Side-chain replacements in a minibinder against aspartate 1-decarboxylase

The target is aspartate 1-decarboxylase from Planctomycetota, an enzyme that converts aspartate to beta-alanine.

Target sequence: MHLRLLKSKLHKATVTETVLDYHGSVTIDEDLMEAVGLLASEVVTIANLSTGQRAETYVIRGQRGSGIIGLNGAVARLAEPGDRIIVFSYAFLTPDEVASHQPRVAILDEHNAVVERWEEPSVS

The site includes strand residues such as L3, L5, L6, K9, R54 and F88, a short helix around V98, and a C-terminal stretch carrying W118 and P121.

The starting minibinder has 91 residues: GGDPNEPVPPDPKAAVTAVAREIAVAVENGESDQVIIQILLDKLKNGELRAKDTYFLFVLLFPDRDDELESTYKNVDYSQMIEDLERIIAQ

The two are predicted to dock like this:
């Protein structure tokens, strides 16, 4: 049995560009990919906070430090530049792997800078 | 912080991951939303999960619902959360 739990999430990413004439993908600043453990070619879900629409696509690397979040091909029709989206992927874990699993989450400002990261539950 | 009468799990991270595992198993088995909500309600009532830690639980399980999760779970106290969940189940 494999359980589906969050692996990586960019919360409230701002779409910086859309490119219709390209293969379906999402371009993500490589610094943001590393912040949450996203890999090139990894399949992610895009959820548009403005419209409620969702699609799956794969990640391609964007220029490090650019803040780029680009929707390409058919997924470019999901959003306009300036829309806020969620980008996330699942881990598929055996029950025994769940206890050691740590999702990687970054919350972004309107310029796609990381302003908050996942905090583990604590006693306080 | 938190409800002074609510028990505090000795290891809140382990509590969240244990409850997340149980709910994820229920989801994979095709259990209804009502069964899943009953699991959560039972864990809160028996002290296995603090109300304020429900936010982290749902981030693991339902990552595309963050706006709803923040308004519902991040700042709601124990008594309000129990009342809300019981209302949902009673439907």
């Amino acid at each position: 049995m494999h359980l589906r739990l969050l692996k990586s999430k960019l919360h409230k990413a701002t779409v910086t560009e859309t490119v219709l004439d390209y293969h379906g993908s999402v371009t993500i600043d490589e610094d943001l990919m590393e912040a949450v453990g996203l890999l090139a070619s990894e399949v992610v879900t895009i959820a548009n906070l403005s419209t409620g629409q969702r699609a799956e696509t794969y990640v391609i690397r964007g220029q490090r430090g650019s803040g780029i979040i680009g929707l390409n091909g058919a997924v470019a029709r999901l959003a306009e530049p300036g829309d806020r989206i969620i980008v996330f992927s699942y881990a598929f874990l055996t029950p025994d792997e769940v206890a050691s699993h740590q999702p990687r989450v970054a919350i972004l400002d309107e310029h796609n800078a990381v302003v908050e990261r996942w905090e583990e539950p604590s006693v306080s | 912080g938190g409800d002074p009468n609510e028990p505090v799990p000795p290891d809140p991270k382990a509590a969240v991951t244990a409850v997340a595992r149980e709910i994820a198993v229920a989801v994979e088995n095709g259990e209804s939303d009502q069964v899943i909500i009953q699991i959560l309600l039972d864990k809160l009532k028996n002290g296995e999960l603090r109300a304020k830690d429900t936010y982290f639980l749902f981030v693991l399980l339902f990552p595309d619902r963050d706006d709803e999760l923040e308004s519902t779970y991040k700042n709601v106290d124990y008594s309000q959360m129990i009342e809300d969940l019981e209302r949902i189940i009673a439907q």

Each design alters the best one so far, called the parent, and every replacement is in the binder. All structures and effects on binding are computed predictions, not measurements.

Do E28L and F56H weaken or strengthen the predicted association? They weaken it greatly. In the parent, E28 in helix 1 rests against target L3, and F56 in helix 3 against target W118 and P121. The new design cannot be placed reliably. Histidine may be too polar for that nonpolar patch, though either replacement could be responsible.

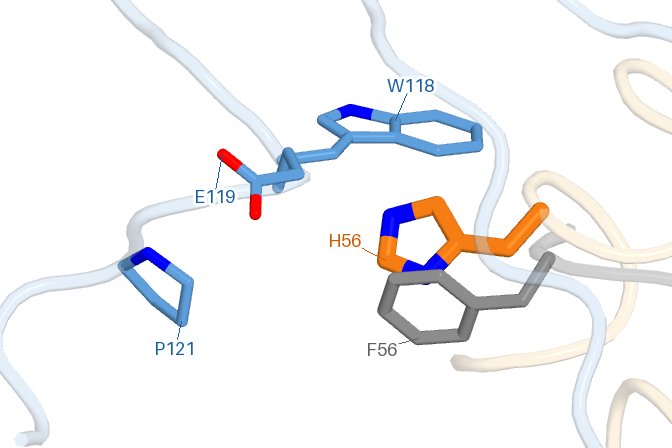
F56H beside target W118, E119 and P121, with the old side chain gray, the new one orange and target residues blue. Only one of the repeated predictions is pictured each time, with dashes for its possible hydrogen bonds; only those that persist from model to model count as bonds in the text.

Are E28S and L60F likely to improve, impair or maintain binding? They are predicted to impair it severely. The parent's L60 touches target P103 and shares a backbone hydrogen bond with target L6, while its E28 meets target L3. No dependable complex emerges, so the contacts cannot explain the loss.

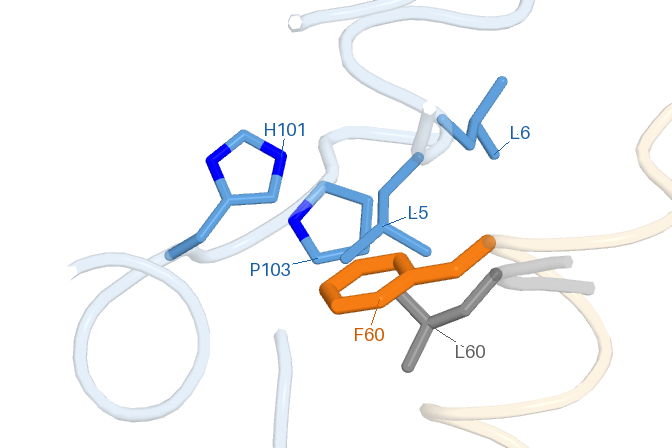
L60F with target L5, L6, H101 and P103.

Would R50M and F56M make the binder hold on any differently? Yes, it is expected to bind more weakly. Methionine at loop position 50 gives up arginine's hydrogen bonds to the backbone of target S122 and V123. Binder M56 still reaches target W118 and P121, but a flexible chain may fit them less well than a flat ring.

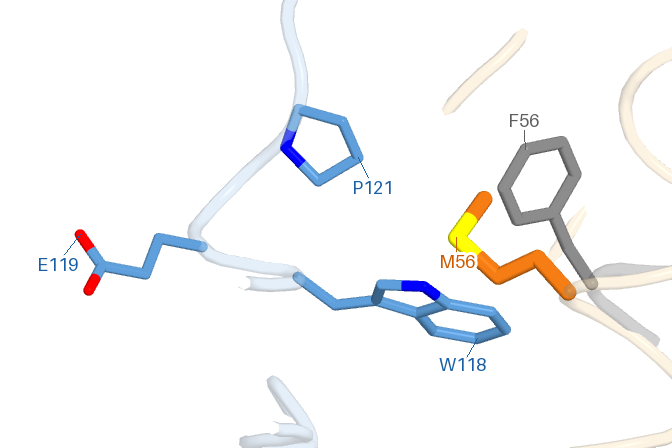
F56M near target W118, E119 and P121.

Is binding impaired by P4D, E31Q, F56Y and M81L? Not at all; predicted binding is enhanced, and this design becomes the parent. Binder Y56 keeps the ring against target W118 and P121 and also reaches P103, while binder K13 gains a hydrogen bond to the backbone of target H101. The other three positions make no lasting contact before or after, so tyrosine is a plausible contributor, though it is not tested alone.

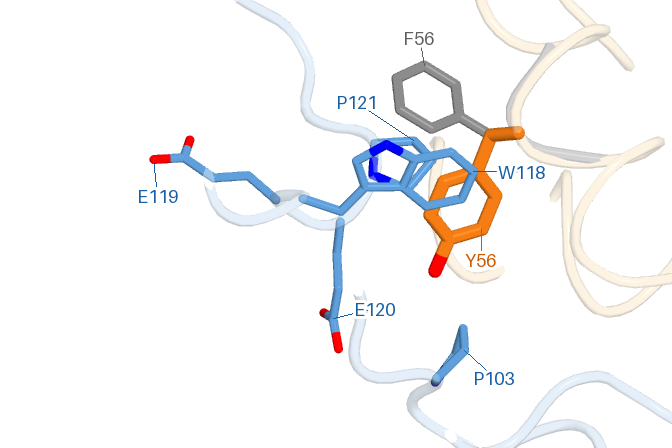
F56Y among target P103, W118 and P121.

Are A24Y, R50F, L60F and D66K harmful or helpful? Neither, according to the prediction, and the parent stays. As the binder shifts, Y24 extends from target L3 to M1 and H2, and F60 adds target H101. However, position 50 loses its hydrogen bond to target S122, and the charge reversal at 66 removes a salt bridge to target K9. Extra packing may offset the lost polar bonds.

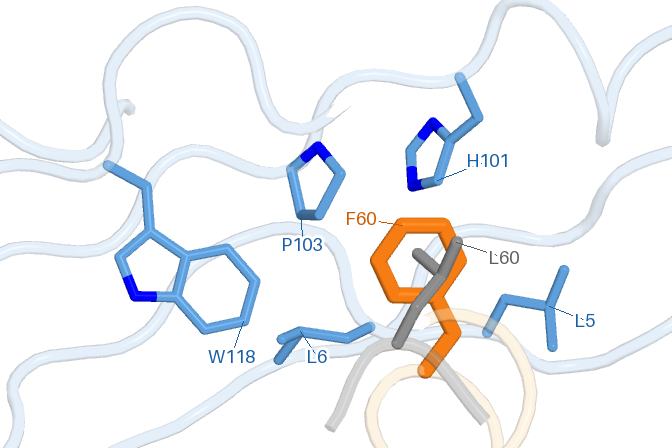
L60F amid target L5, L6, H101, P103 and W118.

With P10D, K13E, Y56R and D64E, does binding drop? Yes, modelled binding drops. Binder K13 forms a salt bridge with target E120, whereas glutamate there makes no stable contact, perhaps because like charges repel. R56 retains only target W118, D10 loses a glancing contact with target V123, and E64 trades contact with target F88 for a hydrogen bond to Y90.

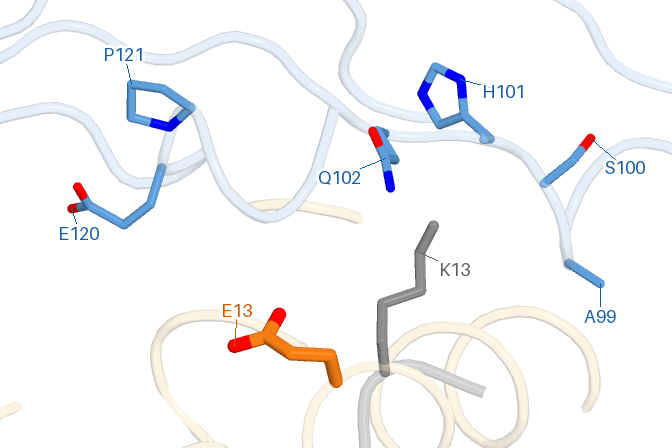
K13E with target H101, Q102, E120 and P121.

Do R21L, A24Q, Y56K and D64E weaken or strengthen the association? They weaken it sharply in the prediction. The binder moves, position 21 leaves target P95 and V98 for M1, and K56 loses target P103 and P121. Q24 gains a hydrogen bond to the backbone of target R4 and E64 a salt bridge to target R54, apparently too little to make up for the lost packing.

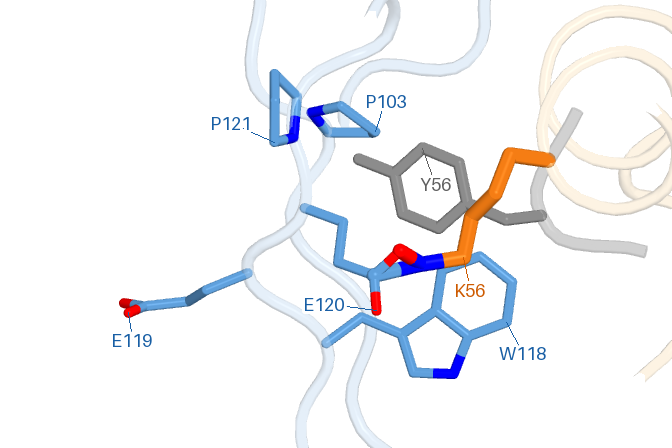
Y56K beside target P103, W118 and P121.

Should Y56L, V59F, L60I and D66G improve, impair or maintain binding? They are expected to impair it greatly. In a shifted arrangement, F59 leaves target W118 for K9, H11, V105 and I107, and L56 keeps only target W118. I60 lacks the backbone hydrogen bond to target L6, and G66 cannot form the salt bridge to target K9. Losing several anchors at once probably outweighs the new contacts.

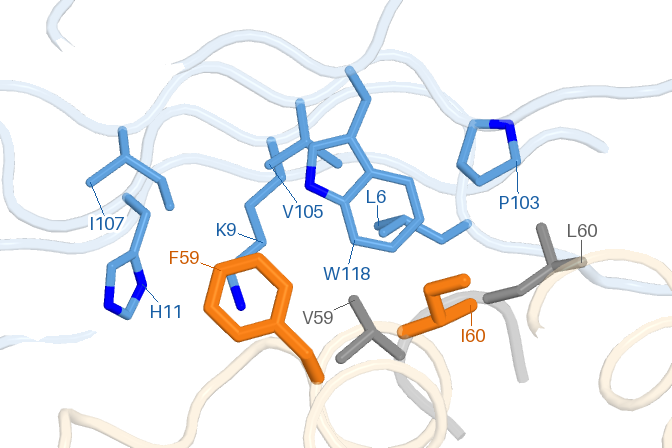
V59F and L60I with target L6, K9, H11, P103 and W118.

Would K13Q and L60I leave binding any different from the parent's? Yes, it is predicted to be far weaker, with no trustworthy placement on the target. Glutamine lacks the charge that pairs with target E120, and isoleucine branches close to the backbone that bonds with target L6. Either could matter, but there are no new contacts to judge by.

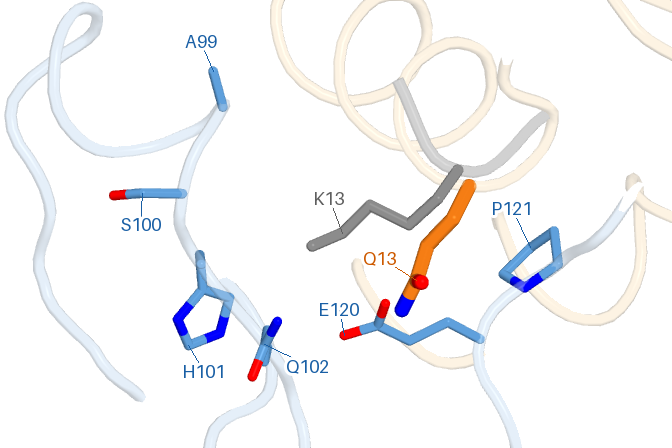
K13Q, laid onto the parent's pose, near target H101, E120 and P121.

Is binding impaired by P12I, T17L, Y56A and L60Y? Yes, computed binding is impaired. The binder repositions, with L17 against target V98, H101 and P103, and Y60 hydrogen bonding to target E119. Yet I12 loses proline's contacts with target P121 through V123, and A56 keeps only target W118. The added bulk seems a poor substitute for the ring at 56.

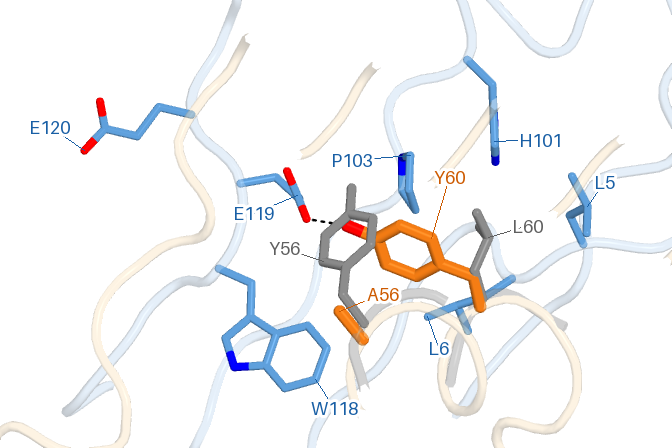
L60Y and Y56A among target L6, P103, W118 and E119.

Are K13A, A24K, R50Y and L60Y harmful or helpful? Very harmful, the prediction suggests. They remove the lysine paired with target E120, put a charge beside nonpolar target L3, and alter the residues that meet target S122 and L5. The complex is too uncertain to show which matters most.

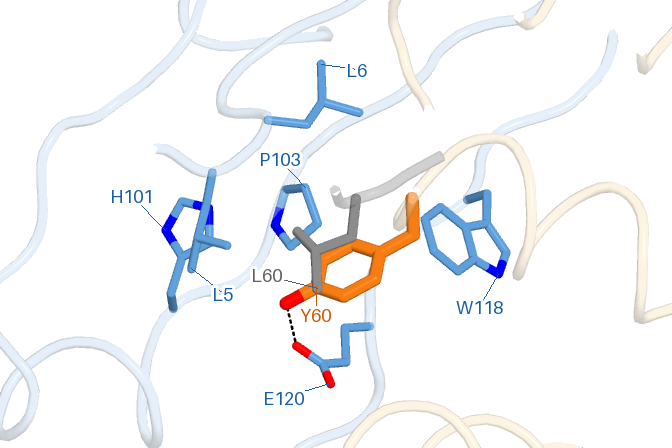
L60Y near target L5, L6, P103 and W118.

With V8F, V25A, N29Q and E70K, does binding drop? Yes, predicted binding drops steeply, and no clear arrangement emerges. In the parent, V8 and N29 only graze the target, V25 lies against target M1 and L3, and E70 bonds with target H11 and K12. Lysine at 70 could repel target K12, and alanine at 25 offers less nonpolar surface.

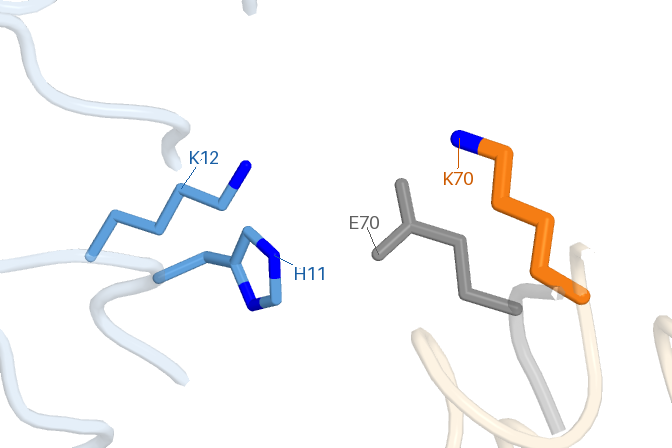
E70K with target H11 and K12.

Do R21K and A24K weaken or strengthen the association? They are predicted to weaken it greatly, leaving the binder's position unresolved. Lysine keeps the charge at 21 but may not reproduce arginine's fit against target P95 and V98. At 24, a charge may sit poorly next to target L3.

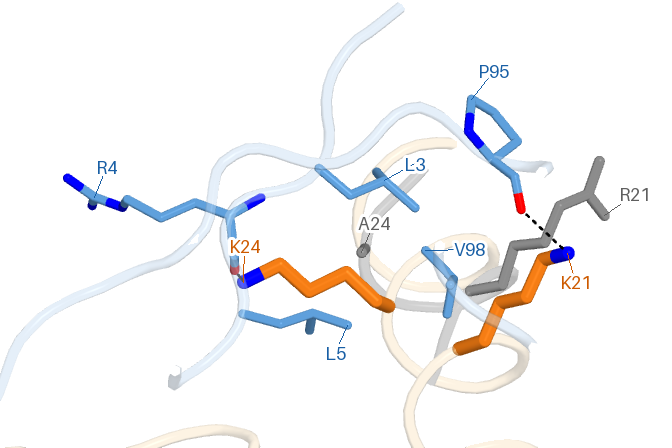
R21K and A24K beside target L3, P95 and V98.

Are R21S and E28D likely to improve, impair or maintain binding? They impair modelled binding severely. Both side chains get shorter: S21 loses target P95 and only brushes L3 and V98, while D28 scarcely reaches target M1, which glutamate contacts fully. Helix 1 may lose support as a result. Binder E70 also loses its bonds to target H11 and K12.

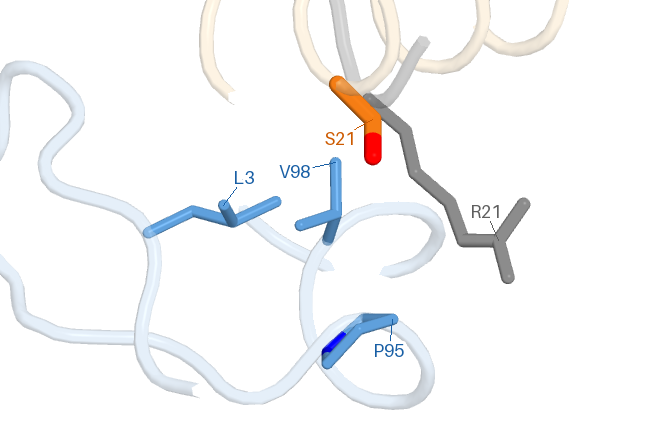
R21S with target L3, P95 and V98.

Would P12S, A24M, N29W and V59W change how well the binder holds? No, predicted binding is essentially the same, and the parent stays. In a shifted fit, M24 adds target M1, H2 and P95, and W59 adds target L6, P103 and V105. Meanwhile S12 only skims the target's tail, W29 finds no stable partner, and binder K13 loses its bonds to target H101 and E120. Gains and losses appear to cancel.

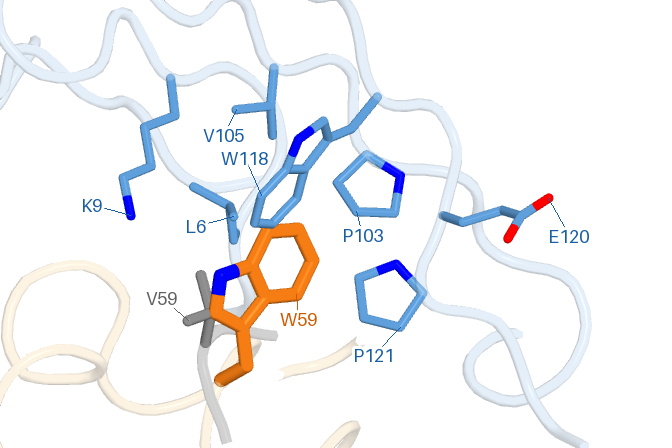
V59W among target L6, P103, V105 and W118.

Is binding impaired by D53M and D64E? Not at all; it is predicted to be enhanced, and both are carried forward. As the binder shifts, position 53 in helix 3 moves from target P121 to V123, a suitably nonpolar partner for methionine. In the loop, the longer E64 stays against target F88 and forms a salt bridge with target R54 in place of a backbone hydrogen bond. D64E also appears in two poorer designs, so neither replacement can claim the gain alone.

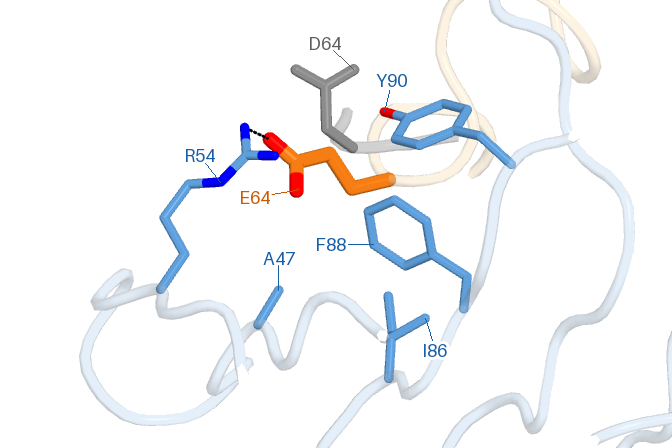
D64E with target R54, F88 and Y90.

This design is the best overall, and its predicted binding is far better than that of the start. It carries P4D, E31Q, D53M, F56Y, D64E and M81L.

Final sequence: GGDDNEPVPPDPKAAVTAVAREIAVAVENGQSDQVIIQILLDKLKNGELRAKMTYYLFVLLFPERDDELESTYKNVDYSQLIEDLERIIAQ

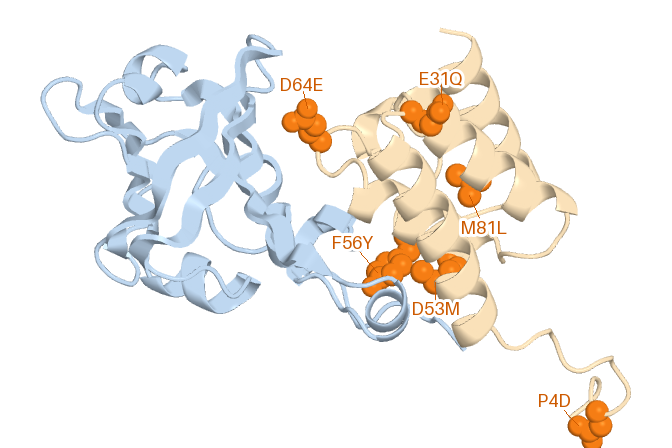
The final complex, with the target pale blue, the binder pale orange and side chains that differ from the start as orange spheres.

What does this target want from a binder? Since replacements always come in groups, the preferences are inferred. In helix 3, the predictions favor tyrosine or phenylalanine at 56; the final tyrosine lies against target P103 and P121 and hydrogen bonds to the backbone of H101. Around it they favor nonpolar contacts: M53 with target V123, Y55 and V59 with target W118, and L60 with target L5 and L6, its backbone hydrogen bond intact. In the following loop they favor acids, E64 facing target R54 and D66 facing target K9. In helix 1 they favor keeping K13 and R21, the latter ending up paired with target D96, and uncharged side chains at 24 and 25 beside target M1 and L3.

The predictions disfavor designs with histidine or a non-aromatic residue at binder position 56, isoleucine or tyrosine at 60, lysine at 24 or 70, or any tested replacement of K13 or R21. Larger side chains at 24 and 59 can be accommodated, but bring no predicted gain in designs that give up contacts elsewhere.